# A nanobody against an alveolate autophagy-related protein

The target was an autophagy-related protein from Alveolata, possibly a single domain of it. Its site combined an exposed strand edge with a neighbouring helical face. All structures were modelled, and the effect of each substitution was judged from how a prediction rated the interface, with nothing measured.

Target sequence: MAATTSLKESIPFEKRAAEATRILAKYPDRIPVICEKAPTCTLPEIQKKKFLVPSSMLCWEFKGIVLNNIHKVQQTAGGAMSSQEVIYLLADNKATKTGAPLAEIYENHKSDDGFLYMTYTAENTLGAVSSRLPL

Starting nanobody: QVQLVESGGGLVQAGGSLRLSCAASGFTSSIIYMAWYRQAPGKEREWVAAIFDGIGDRRYADSVKGRFTISRDNAKNTVYLQMNSLKPEDTAVYYCNVYTQEDSMLVDEYWGQGTQVTVSA

Numbering is sequential along each chain, not by an antibody scheme. In the starting model, the nanobody's CDR3 paired with the target strand at Leu52, while CDR1, CDR2 and the framework covered the helical face around target Trp60 and Glu61. Each mutant was made from, and compared with, the working design, the best up to that point.

## The CDR3 tip and the helical face

D103E lengthened a binder aspartate that only grazed target Lys48. Predicted binding was essentially unchanged. The glutamate remained just as peripheral, so its extra reach apparently offered little.

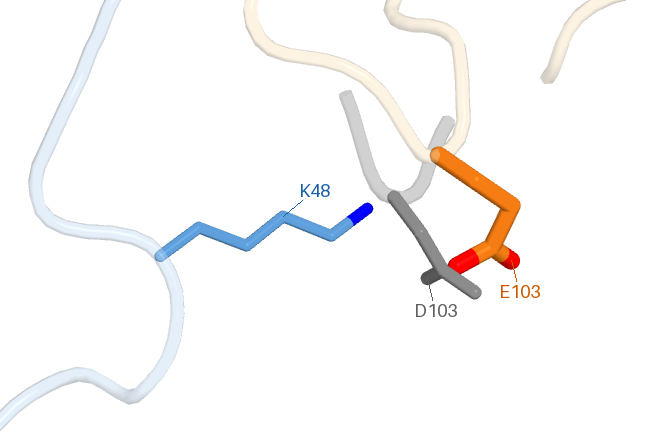
D103E beside target Lys48, with the old side chain gray, the new one orange and target residues blue. Throughout, dashed lines are the polar contacts of just the one model drawn; a bond that most other predictions lack is treated as absent in the text.

Y33S removed a CDR1 ring that lay against target Trp60 and Glu61 and hydrogen-bonded to the latter. The computed effect was neutral. Serine made no consistent contact, suggesting that the tyrosine had contributed less than its position implied.

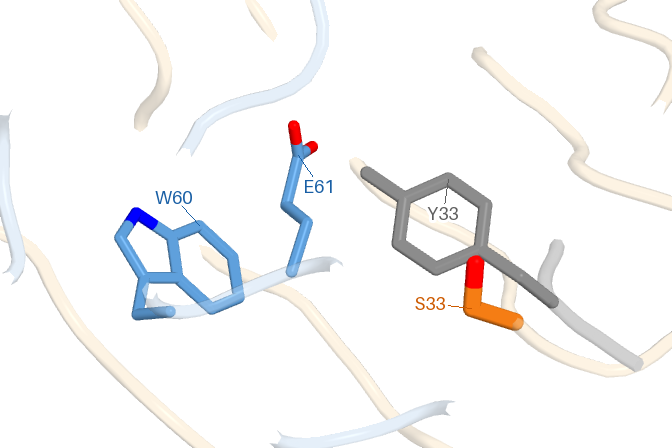
Y33S with target Trp60 and Glu61.

D103W put a large indole in place of the aspartate near target Lys48. Predicted binding was weaker, and the mutant could not be placed reliably. Bulk may have been awkward at this turn, but there were no trustworthy contacts to inspect.

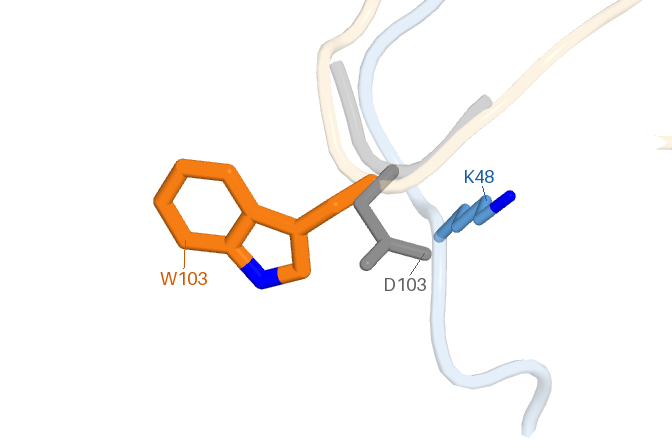
D103W beside target Lys48.

## The strand edge and the helical face

V107I enlarged a CDR3 valine that paired its backbone with target Leu52 and rested on Val53 and Pro54. This was computed to be favorable. Isoleucine kept those interactions, reached target Phe51 and added a backbone hydrogen bond to Arg30. Its extra carbon probably filled the hydrophobic surface better while preserving the β-branching that suits a strand. V107I entered the working design.

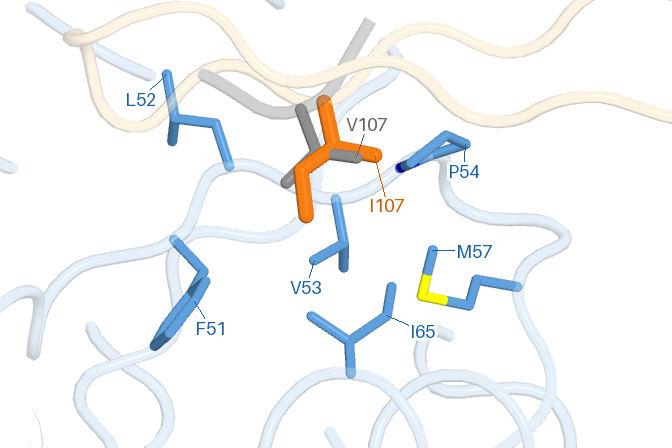
V107I among target Phe51, Leu52, Val53, Pro54, Met57 and Ile65.

I55L rearranged a CDR2 side chain touching target His71 and Met81. Predicted binding held level. Leucine kept His71 but lost Met81, which was presumably a dispensable contact.

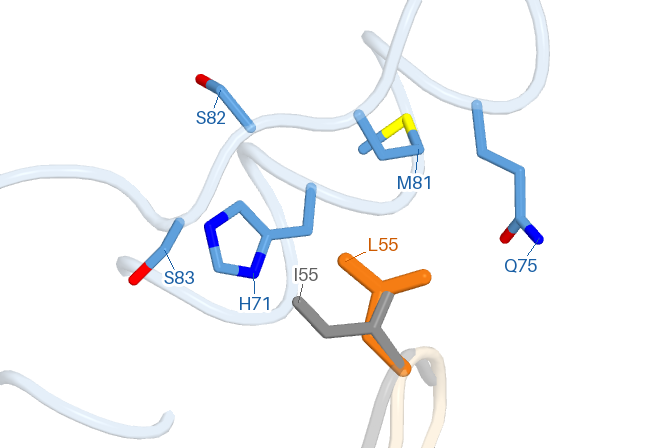
I55L near target His71, Met81 and Ser83.

Y33I+D57R replaced both the tyrosine over target Trp60 and Glu61 and a CDR2 aspartate that skimmed target Leu67 and His71. Predicted binding was stronger, and both were carried forward. Binder Ile33 lay against target Glu61 and Ile65, and binder Arg57 hydrogen-bonded to the backbone of target Glu85.

Elsewhere, binder Ile32, Gln101 and Ile107 gained contacts with target Asn68, Asn69 and Leu52, respectively. Binder Asp53 lost a salt bridge to target Lys72, and binder Ile55 left target Met81. The nanobody may have settled differently on the helix, but neither substitution could be credited alone.

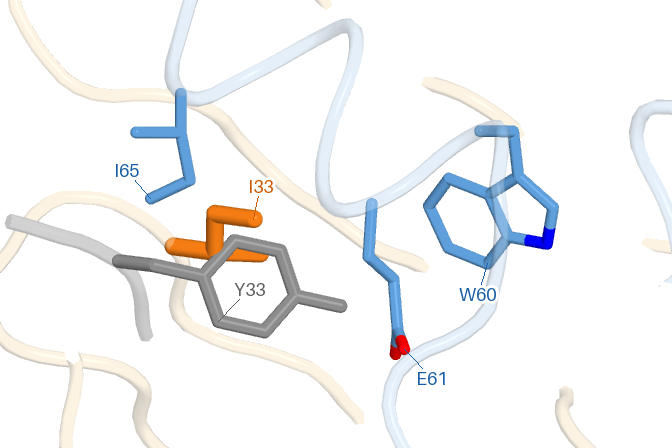
Y33I with target Trp60, Glu61 and Ile65.

## Around target Met57, Glu61 and Lys48

Y99K exchanged a CDR3 tyrosine lying across target Pro54, Met57 and Glu61 for lysine. The prediction scarcely moved. Lysine gave up Pro54 but kept the other two and formed a salt bridge with Glu61, perhaps offsetting the lost ring.

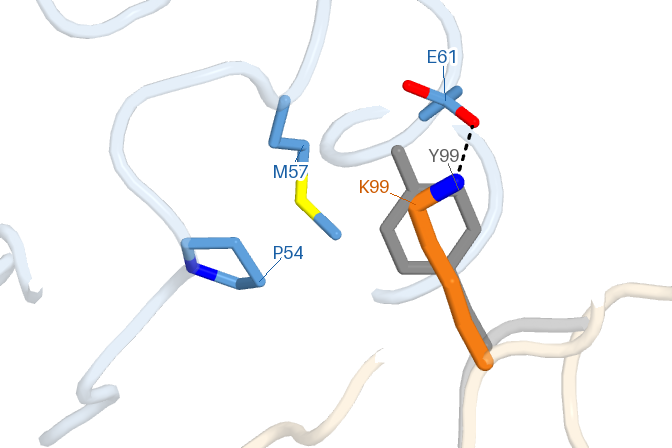
Y99K with target Pro54, Met57 and Glu61.

Y99D replaced the same tyrosine with a short acid. This was computed to be strongly unfavorable, and no dependable binding pose emerged. A carboxylate here would probably repel target Glu61 while offering Met57 little nonpolar surface.

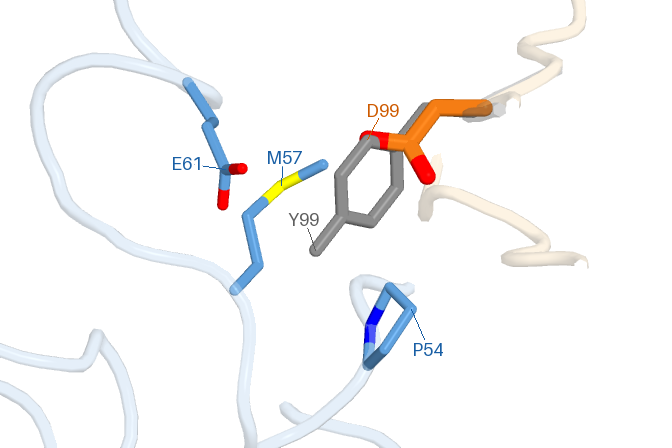
Y99D laid onto the earlier design's pose, with target Pro54, Met57 and Glu61.

F52M+D103A altered a CDR2 phenylalanine resting on target Trp60 and Gly64, and the CDR3 aspartate, which by now made a salt bridge and a backbone hydrogen bond with target Lys48. Predicted binding stayed about the same. Methionine covered the same residues, and alanine kept the backbone bond. Unless the two effects cancelled, neither the ring nor the salt bridge was essential.

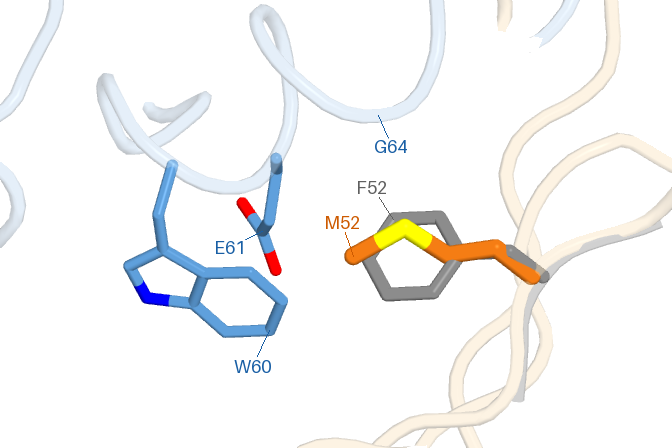
F52M with target Trp60, Glu61 and Gly64.

Y99V shortened the side chain spanning target Pro54, Met57 and Glu61. The change was computed to be neutral. Valine touched only Met57, and binder Ile32, Ile33 and Ile55 each lost a contact. The position evidently tolerated a small nonpolar residue far better than a small acidic one.

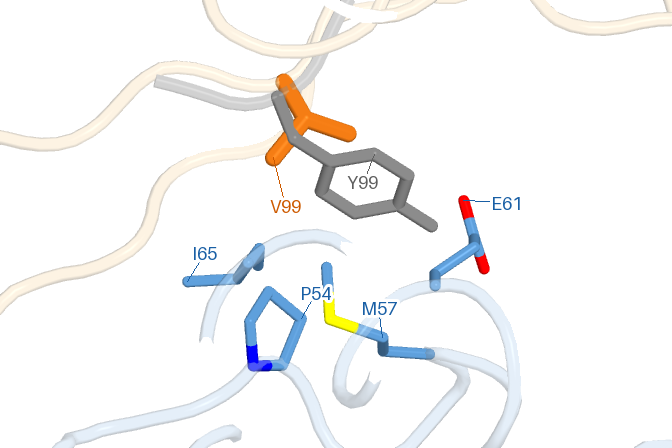
Y99V with target Pro54, Met57, Glu61 and Ile65.

## The CDR3 tip and its flanks

D103W was tried again, this time replacing an aspartate salt-bridged to target Lys48. Predicted binding was much weaker. The backbone bond survived, but binder Ile32, Arg57 and Ile107 lost their contacts with target Asn68, Glu85 and Leu52, respectively. Since alanine had been tolerated, albeit alongside F52M, bulk seemed a likelier cause than lost charge.

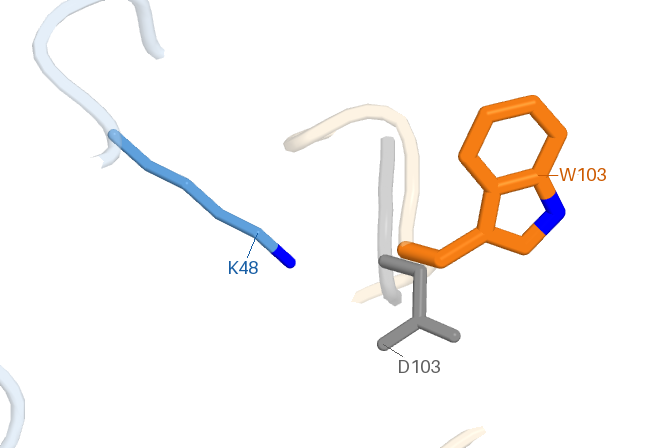
D103W with target Lys48.

M105G stripped away a CDR3 side chain that lay on target Ile23, Lys50, Phe51 and Leu52, at a position whose backbone also paired with Leu52. Predicted binding became stronger, and the working design took up the glycine. Only the backbone hydrogen bond remained, so the contacts did not explain the gain. Glycine may have relieved crowding or let the loop meet the strand with less strain.

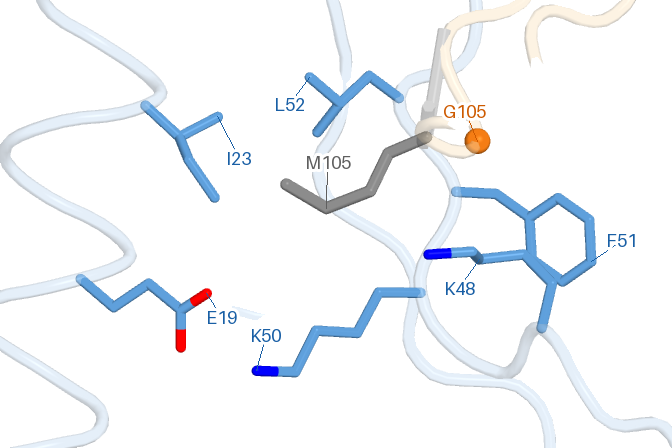
M105G among target Ile23, Lys50, Phe51 and Leu52.

G54V+Y99K changed a CDR2 glycine that brushed target Asn68, together with the tyrosine, which now touched target Met57 and hydrogen-bonded to Glu61. There was no clear change in predicted binding. Valine lay against target Asn68 and His71, with a backbone bond to Asn68, and lysine again formed its Glu61 salt bridge. Binder Ile107 and Glu109, however, let go of target Met57 and Ser56, so gains and losses may have balanced.

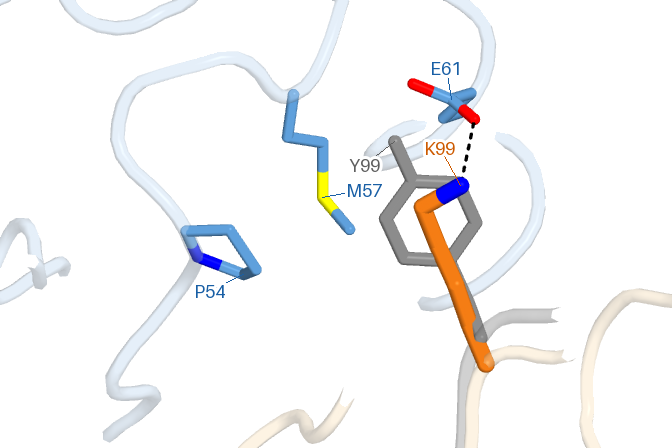
Y99K with target Pro54, Met57 and Glu61.

S104E put an acid in place of a CDR3 serine at the fringe of target Lys48 and Lys50. It was computed to be highly unfavorable. Glutamate engaged neither lysine closely, while binder Ile32, Gln101 and Ile107 lost their contacts with target Asn68, Asn69 and Leu52. The serine may have mattered more for loop shape than for touching the target.

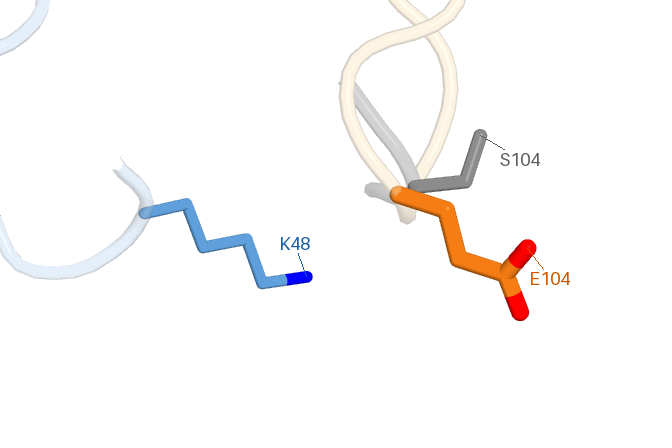
S104E beside target Lys48.

## CDR3 between strand and helix

Y99M substituted a flexible thioether for the tyrosine on target Met57 and Glu61. Predicted binding weakened. Methionine kept only Met57, and binder Ile32, Ile107 and Glu109 each lost a contact. Losing Glu61 was an incomplete explanation, because valine had done so harmlessly, although in an earlier working design.

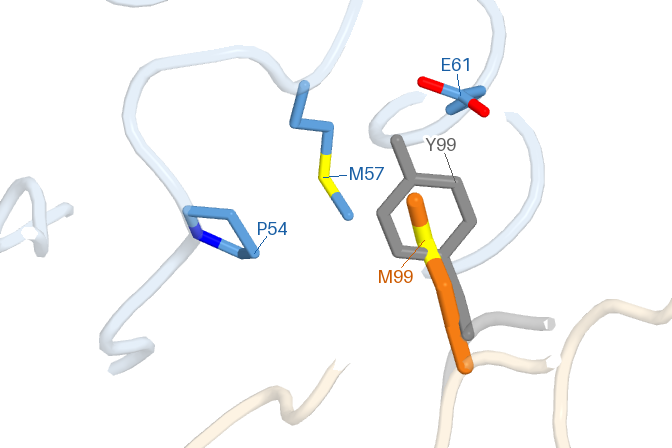
Y99M with target Pro54, Met57 and Glu61.

I32N+I107Y replaced two binder isoleucines, the first on target Ile65 and Asn68, the second across target Leu52, Val53, Pro54, Met57 and Ile65. The pair made predicted binding far weaker. Asparagine found no stable partner. Tyrosine preserved the backbone bonds, kept Val53 and Ile65 and reached Phe51, but lost side-chain contact with Leu52, Pro54 and Met57. Poorer hydrophobic fit at either position could have been responsible.

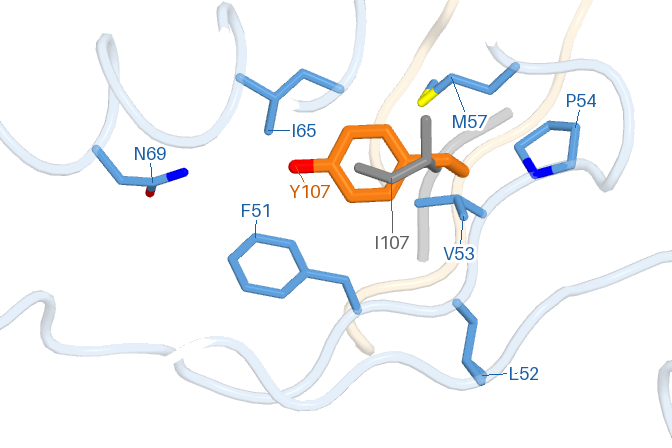
I107Y among target Phe51, Leu52, Val53, Pro54, Met57 and Ile65.

S104G removed the serine side chain that hovered near target Lys48 and Lys50. This was computed to be unfavorable. Glycine only grazed Lys48, and binder Ile32 and Ile107 slipped off target Asn68 and Met57. With both a larger and a smaller residue faring worse, serine plausibly helped hold the turn, though its contacts did not show how.

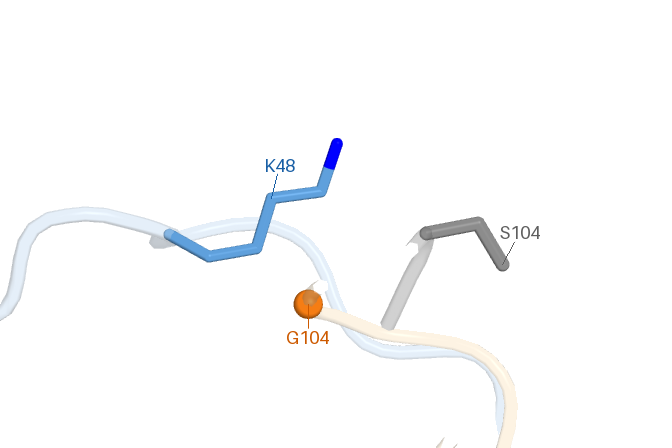
S104G beside target Lys48.

## The whole interface

The best design carried Y33I+D57R+M105G+V107I. Its predicted binding was much stronger than that of the starting nanobody, and its interface was modelled with confidence.

Final nanobody: QVQLVESGGGLVQAGGSLRLSCAASGFTSSIIIMAWYRQAPGKEREWVAAIFDGIGRRRYADSVKGRFTISRDNAKNTVYLQMNSLKPEDTAVYYCNVYTQEDSGLIDEYWGQGTQVTVSA

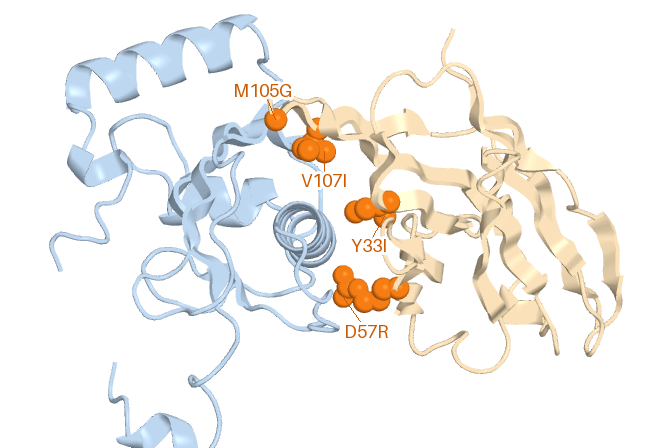
The final complex, with the target pale blue, the binder pale orange and side chains that differ from the start as orange spheres.

Along the strand, the predictions favored backbone pairing of binder Gly105 and Ile107 with target Leu52, with the isoleucine's branched side chain bridging to target Met57 and Ile65. Binder Leu106 covered target Tyr27, and binder Asp108 formed a salt bridge with target Arg30, although neither was varied.

On the helical face, the favored design covered target Trp60 with binder Trp47, Ala50, Phe52 and Arg59, and target Ile65 with binder Ile32 and Ile33. Binder Tyr37 and Tyr99 hydrogen-bonded to target Glu61. Binder Arg57 came in alongside Ile33, and its own contribution remained unresolved.

The predictions also favored keeping serine at binder position 104, and accepted tyrosine, lysine or valine at 99. They argued against aspartate or methionine at 99, tryptophan at 103, glutamate or glycine at 104, and the combination of asparagine at 32 with tyrosine at 107.